Mutating a nanobody against a fish CARD domain-containing protein

The target is a CARD domain-containing protein from Serrasalmidae, possibly a single domain of it: MVSYLISCCLQSKVFAPKNFVDSIRDQLIQRVSLVMPLADVLKSKEMLQKEAYAIIKAEKTPQDKMRALYDALDTEGRAAKAAFYEALKDQNPHLVKELVNGKIMRNWGQDSACYRKQMLK

The starting nanobody, numbered sequentially rather than by an antibody scheme, is: QVQLVESGGGLVQPGGSLRLSCAASGFTFSGNVMSWVRQAPGEGFEWVSSIDNKGVTKDGDSAKGRFTTSRDDAKNTLYLQMSNLQPEDTGVYYCATPDGPTYDRLYFSWGQGTQVTVSS

The two are predicted to dock like this:
């Protein structure tokens, strides 16, 4: 009998796509037009070094700015990726929803999944 | 907040049919992928089907040829039409939708489920 909130964690039997932010890199490179507002948030949270910020700012195209941003994220680690994702959701909410929907439709049933049962008050 | 309420389950004989419904609120239903997931007694969860915001469906192996997933965006309702039900289809059926994806993981909210029992 289950009388508690059920949370499906990523266990050996069930895998969600690891590193979701990494998995959408190529789509963000092509589809995000305003990269500097994302970089600005990361800089303000001290998640991006001055040198990396300057490199991103100097790039000529949004695509190259996003490539440089991802290079910096790979160096900075998980906390920076989490902050980036939150900024991305805030600034590009429809794009993020579309990418999540696409991952579900392309990979569900063949990939592991984590389910969280809705908690009713 | 996301709320999902499944209904339409019941007791049915082998070969029978049921139509499940999922009433949704607290999010933009028309923009989300919706999924059906089931859990047989003593078993893990099994993905049944998904339907995207354009009405395109993808079915799990257990659902192909027997179950049809549809949505009515005007009513914020997801449906599962089940036919030719067999005892192995017995279980609790949940609808689920993405809620709170993180940078690393996809998470789903789901309802309390509706019981489907297929037996003689």
């Amino acid at each position: 009998m289950v009388s508690y909130l059920i949370s499906c964690c990523l266990q050996s039997k069930v895998f969600a796509p690891k590193n979701f932010v990494d998995s959408i890199r190529d789509q963000l490179i092509q589809r995000v037009s305003l990269v500097m507002p994302l970089a600005d948030v990361l800089k303000s949270k001290e998640m991006l070094q001055k040198e990396a910020y300057a490199i991103i700012k100097a790039e000529k195209t949004p695509q190259d700015k996003m490539r440089a941003l991802y290079d910096a994220l790979d160096t900075e680690g998980r906390a920076a990726k989490a902050a980036f994702y939150e900024a991305l959701k805030d600034q590009n909410p429809h794009l993020v929803k579309e990418l999540v929907n696409g991952k579900i439709m392309r990979n569900w049933g063949q990939d592991s999944a984590c389910y969280r049962k809705q908690m009713l008050k | 907040q996301v709320q999902l309420v499944e209904s339409g389950g019941g007791l049915v004989q082998p070969g029978g049919s049921l139509r499940l419904s999922c009433a949704a609120s607290g999010f933009t239903f028309s923009g989300n992928v919706m999924s059906w997931v089931r859990q047989a007694p003593g078993e893990g969860f099994e993905w049944v089907s998904s339907i995207d915001n354009k009405g395109v469906t993808k079915d799990g192996d257990s659902a192909k040829g027997r179950f049809t997933t549809s949505r009515d965006d005007a009513k914020n309702t997801l449906y599962l039409q089940m036919s030719n039900l067999q005892p192995e289809d017995t279980g609790v059926y949940y609808c689920a939708t993405p809620d709170g994806p993180t940078y690393d993981r996809l998470y789903f909210s789901w309802g309390q489920g509706t019981q489907v029992t297929v037996s003689s």

All structures and binding outcomes here come from prediction, and none has been measured.

The first mutant carries S50W in CDR2 and is probably a weaker binder than the starting design. The binder's S50 rests against M105 of the target, whereas with tryptophan in its place the complex cannot be modelled reliably. A plausible inference is that the site has too little room for an indole ring. The starting design remains the current lead.

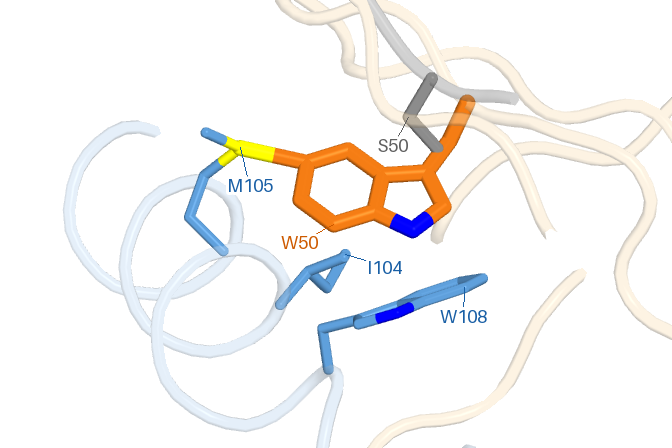
S50W near target I104, M105 and W108, with the old side chain in gray, the new one in orange and target residues in blue. These views use one predicted model apiece and draw its polar contacts as dashes; some don't hold up in repeat predictions, and the text doesn't count them.

Following A96V and D99N in CDR3, predicted affinity decreases relative to the current lead. Neither original residue makes a lasting contact with the target. The new V96 only grazes target W108, and N99 finds no partner. The binder shifts and its Y103 gains a hydrogen bond to target R78, so the contacts do not explain the loss. Both mutations are dropped.

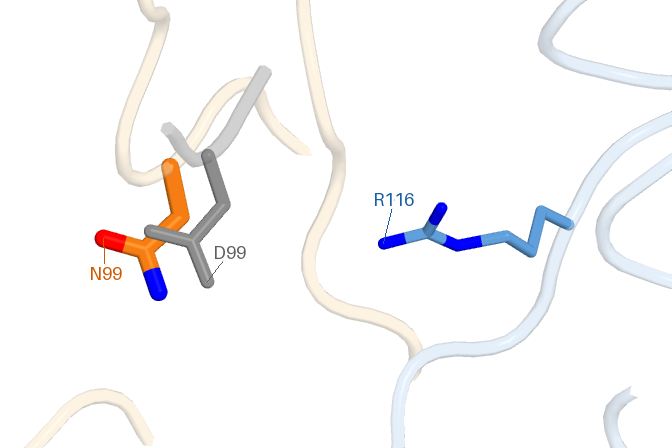
D99N, shown with target R116.

The CDR3 mutation L106I seems to help binding in the prediction. Leucine lies against P17, F20 and V100 of the target. Isoleucine keeps F20 and V100 but exchanges P17 for I104 as the binder repositions. The two side chains are equally large and both nonpolar, so the gain probably comes from shape, with the beta-branched isomer better matching this hydrophobic patch. This mutant becomes the current lead.

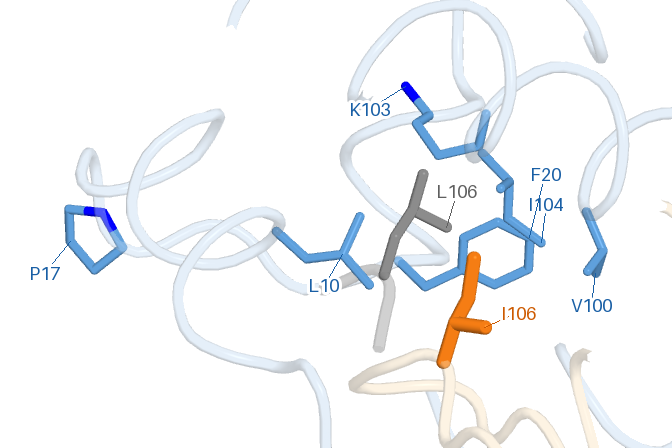
L106I among target P17, F20, V100, K103 and I104.

In comparison with the current lead, the binder carrying G31E and N32W in CDR1 shows a computed gain in affinity. E31 retains the backbone hydrogen bond that glycine makes to target N101 and adds a salt bridge to target K97. W32 gives up the asparagine's hydrogen bond to K97 and instead lies against that lysine and target V100. Lysine offers both a charged tip and a hydrocarbon stem, so an acid and an aromatic ring can serve it together. Either mutation could account for the gain, and both are carried forward.

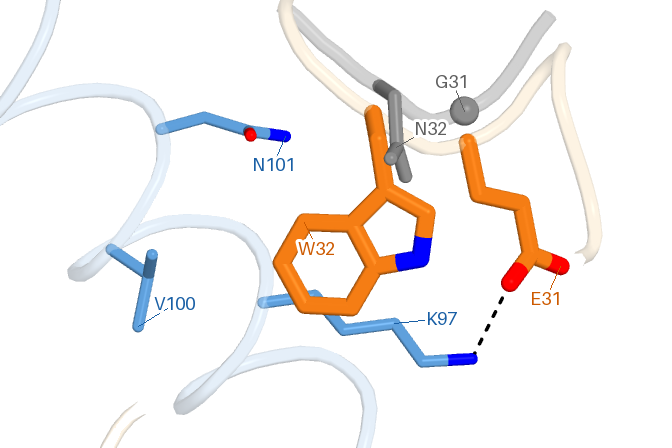
G31E and N32W beside target K97, V100 and N101.

The mutant with Y103N and F108Y, both in CDR3, is expected to lose affinity for the target. N103 preserves the backbone hydrogen bonds to target F20 and V21 and still touches V21, K81 and A82, but it lacks the tyrosine's reach to R78 and Y85. The binder's Y108 keeps the phenylalanine's contact with target I104 and adds W108. The reduced packing at position 103 may be costly in this setting, although its effect cannot be separated from that of the new hydroxyl at 108. The current lead stands.

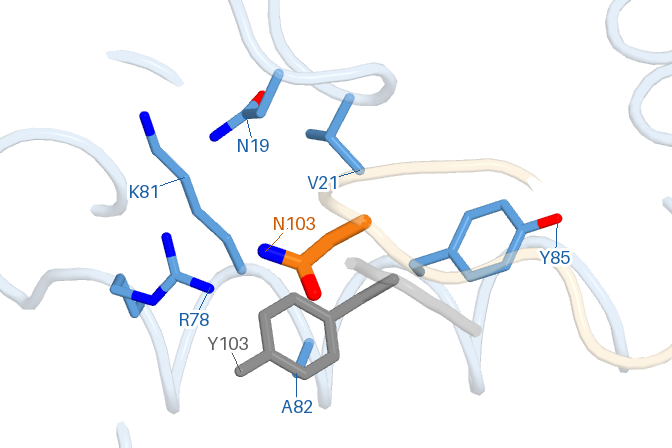
Y103N with target V21, R78, K81, A82 and Y85.

With D104K and F108K in CDR3, the modelled interaction is severely undermined. In the current lead, D104 pairs its backbone with that of target F20, and F108 sits against target I104. The mutant has no dependable predicted arrangement on the target. One lysine replaces a ring at a nonpolar contact, and the other reverses a charge near the target's basic K18 and R78. Either could be damaging, and neither is kept.

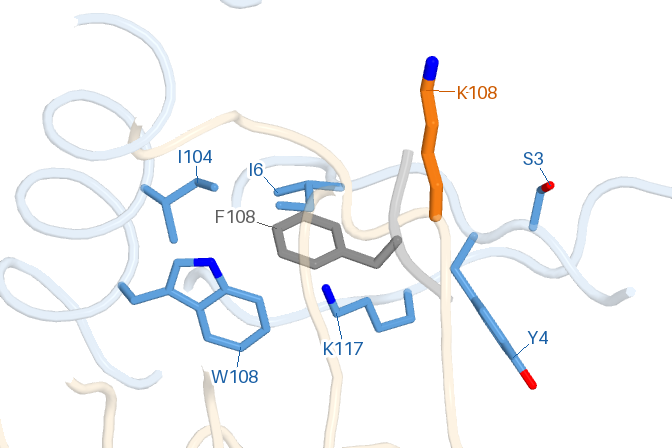
F108K laid onto the earlier design's pose, with target I6, I104, W108 and K117.

Against the current lead, the I106F mutant is probably the weaker binder. Isoleucine at this CDR3 position now touches target F20, V100, K103 and I104. Phenylalanine loses V100, and the binder moves. Leucine, isoleucine and phenylalanine are all hydrophobic, so the preference for isoleucine again suggests that shape decides the fit. I106 stays.

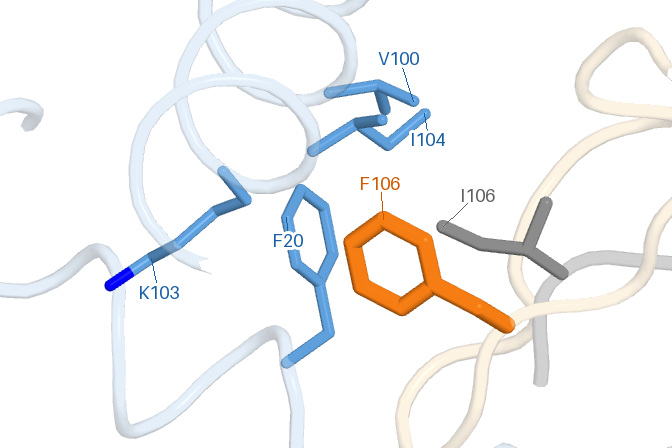
I106F amid target F20, V100, K103 and I104.

Following D104E, predicted affinity is maintained at about the level of the current lead. Although the binder shifts, glutamate makes the same backbone hydrogen bond to target F20 as aspartate. A main-chain contact need not depend on side-chain length, and the negative charge is preserved, which may explain the tolerance. With no clear gain, D104 is retained.

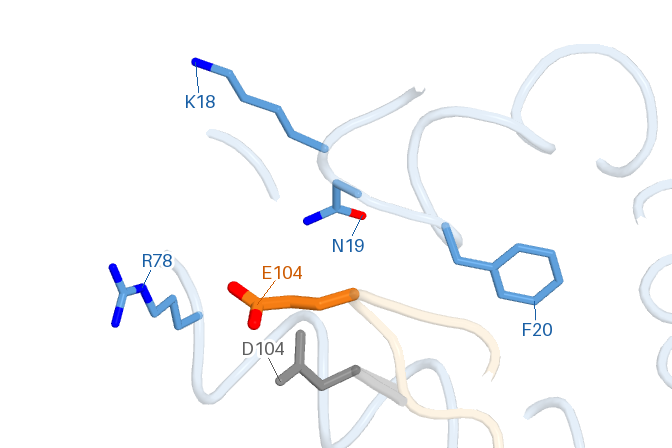
D104E near target K18, N19, F20 and R78.

Together, V33A in CDR1 and P101V in CDR3 seem to help modelled binding. A33 keeps the backbone hydrogen bond and the packing with target N101, while trading M105 for I104. The binder's P101 touches only target V100, but valine also reaches F20 and Y85. As the binder settles differently, its S35 packs against target W108 and forms a hydrogen bond with it, and its I106 loses target I104. A smaller residue at 33 may permit a closer approach, while valine may cover the hydrophobic patch better. Their shares are unknown, and the double mutant becomes the current lead.

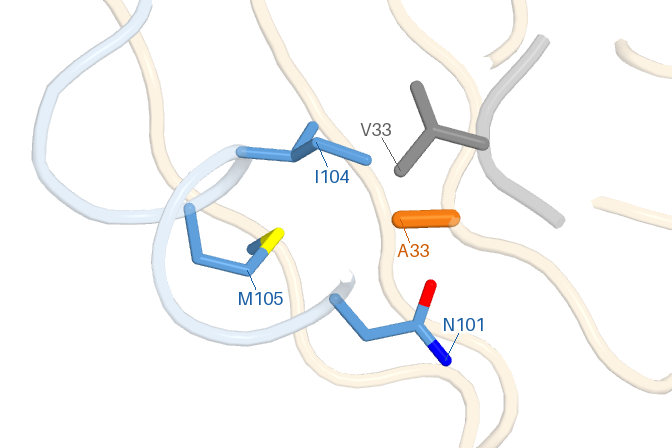
V33A beside target N101, I104 and M105.

The binder carrying Y107E and F108Y in CDR3 shows essentially no change in predicted affinity from the current lead. E107 loses the tyrosine's contact with target V14. Y108 holds on to target I104 and W108, but loses the phenylalanine's packing on V14, F15 and A16 and its backbone bond to K13. In the shifted complex, the binder's D104 and R105 also part from target N19 and K18, respectively, while its W32 gains target N101. The contacts do not explain why so many losses cost so little. Neither mutation is adopted.

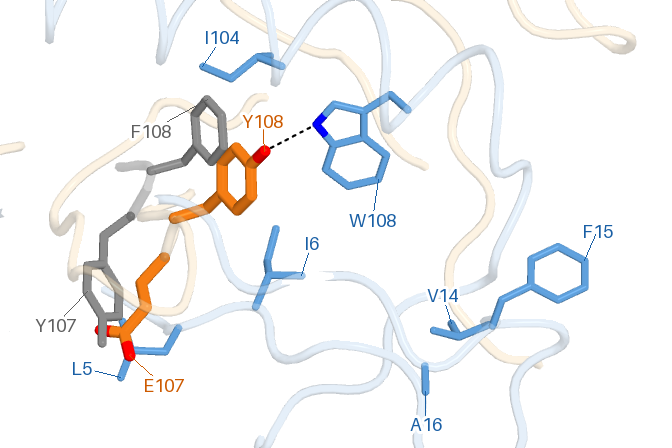
Y107E and F108Y with target V14, F15, A16, I104 and W108.

The mutant combining Y103N with R105G in CDR3 is expected to gain affinity. R105 presses against target K18, bringing like charges together, whereas glycine removes that repulsion and only brushes F15, A16 and P17. N103 loses the tyrosine's packing on target V21, R78 and Y85, but keeps K81 and A82 and forms hydrogen bonds with N19 and the backbone of F20 and V21. The binder moves, gaining a backbone hydrogen bond from V101 to target Y85, a salt bridge from D104 to target R78 and a hydrogen bond from Y107 to target K13. Its A33, P98 and V101 each give up some packing.

Y103N also belongs to an earlier, less favorable mutant, so its value may depend on its surroundings. Glycine could let the loop adopt a shape that suits asparagine, but neither mutation is tested alone. Both pass into the current lead.

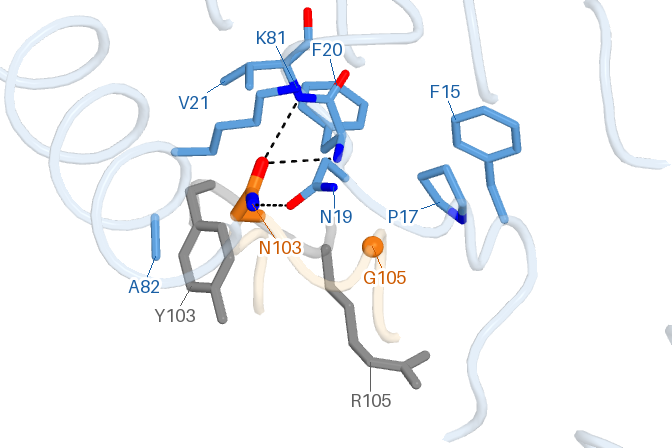
Y103N and R105G with target F15, P17, N19, F20, V21, K81 and A82.

With S50D in CDR2 and S109I in CDR3, the predicted interaction is badly undermined. S50 lies against target M105 and S109 only skims target Q11, and once they are replaced no trustworthy complex emerges. Aspartate would put a charge against a nonpolar methionine. Taken with S50W, this suggests that position 50 favors a small neutral residue, though S109I may share the blame. Both serines stay.

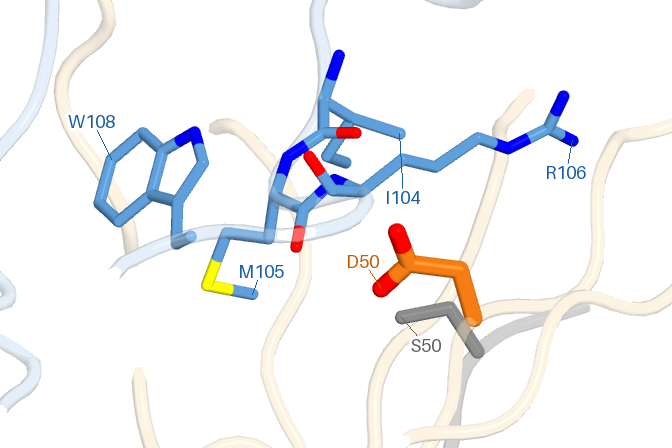
S50D near target I104, M105, R106 and W108.

Compared with the current lead, the G105A mutant is probably the weaker binder. The glycine's light contact with target F15, A16 and P17 gives way to an equally light one with V14. The binder's A33 and N103 regain packing on target N101 and V21, respectively, but the hydrogen bonds from V101 to target Y85 and from Y107 to target K13 disappear. The rearranged loop may need backbone angles that glycine reaches most easily. G105 is kept.

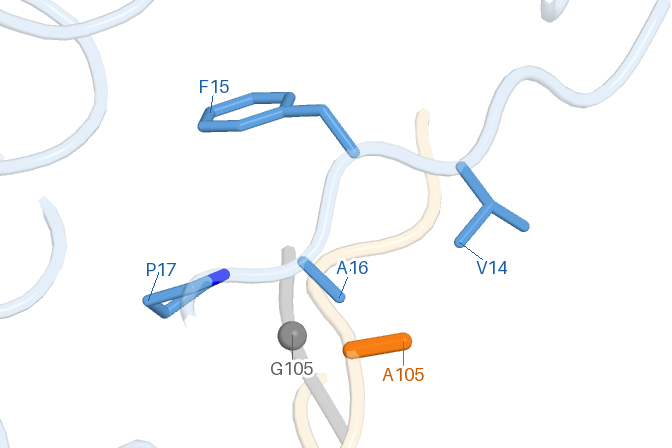
G105A alongside target V14, F15, A16 and P17.

Following Y107R in CDR3, computed affinity decreases sharply. Tyrosine both lies along target K13 and forms a hydrogen bond with it, whereas arginine touches only S12. The binder shifts, and despite some new packing elsewhere, its V101 loses the bond to target Y85 and contact with V100, and its N103 loses packing on target N19. Since glutamate at 107 is tolerated in an earlier double mutant, the likely problem is a positive charge beside K13, more than the missing ring alone. The current lead is unchanged.

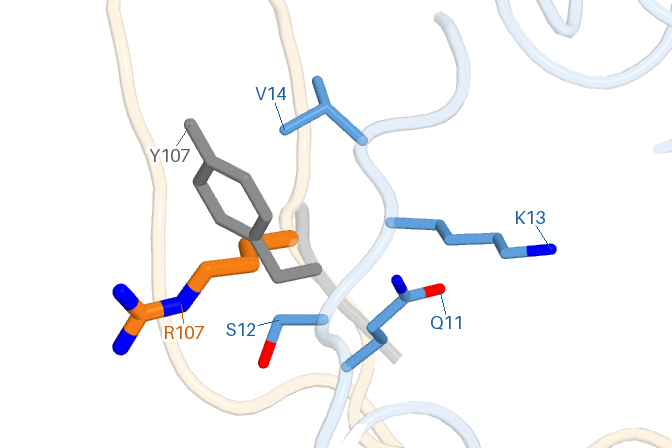
Y107R near target Q11, S12, K13 and V14.

In the prediction, D99T and N103E in CDR3 seem to hurt binding greatly. D99 now forms a hydrogen bond with target Q11, which threonine does not replace. E103 retains backbone pairing with target F20 and V21 and touches V21 and A82, but loses N19 and K81. Unlike asparagine, a glutamate side chain cannot donate hydrogen bonds, which may matter here. The binder shifts, and its V101, I106 and Y107 lose their bonds to target Y85, F15 and K13, respectively. The damage cannot be assigned to one mutation, and both are discarded.

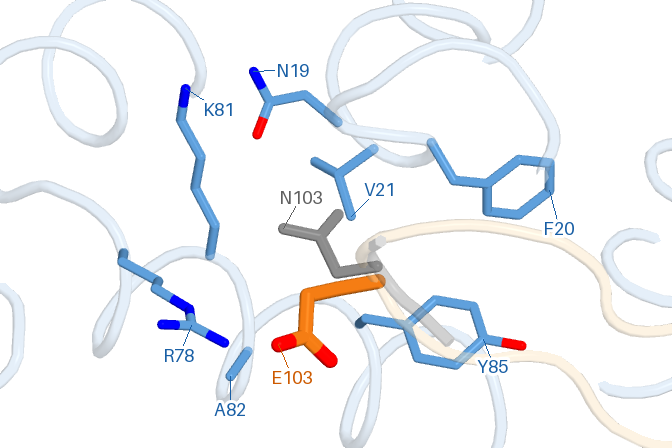
N103E with target N19, F20, V21, K81 and A82.

The best design overall carries G31E, N32W, V33A, P101V, Y103N, R105G and L106I. It has a confidently modelled interface and is predicted to bind far better than the starting nanobody.

Its sequence is: QVQLVESGGGLVQPGGSLRLSCAASGFTFSEWAMSWVRQAPGEGFEWVSSIDNKGVTKDGDSAKGRFTTSRDDAKNTLYLQMSNLQPEDTGVYYCATPDGVTNDGIYFSWGQGTQVTVSS

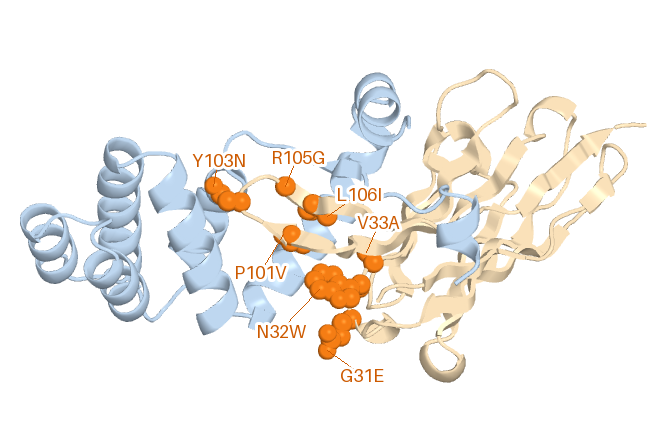
The final complex, with the target in pale blue, the binder in pale orange and side chains that differ from the start as orange spheres.

The predictions favor a binder that covers the nonpolar face of the target helix bearing V100, I104, M105 and W108, while CDR3 runs backbone to backbone with target S12, V14, F15 and F20. Isoleucine is the preferred residue at binder position 106, supported by an aromatic ring at 108 and small neutral residues at 35 and 50. Alanine at 33 with valine at 101 is favored as a pair, as is glutamate at 31 with tryptophan at 32, facing target K97.

On the polar side, the predictions favor asparagine at binder position 103 together with glycine at 105, an acid at 104 near target R78, tyrosine at 107 against target K13, and retention of D99 opposite target Q11. They disfavor bulk at 50, phenylalanine at 106, alanine in place of G105 and arginine at 107. On the evidence of double mutants only, they also warn against acids at 50 and 103 and lysines at 104 and 108.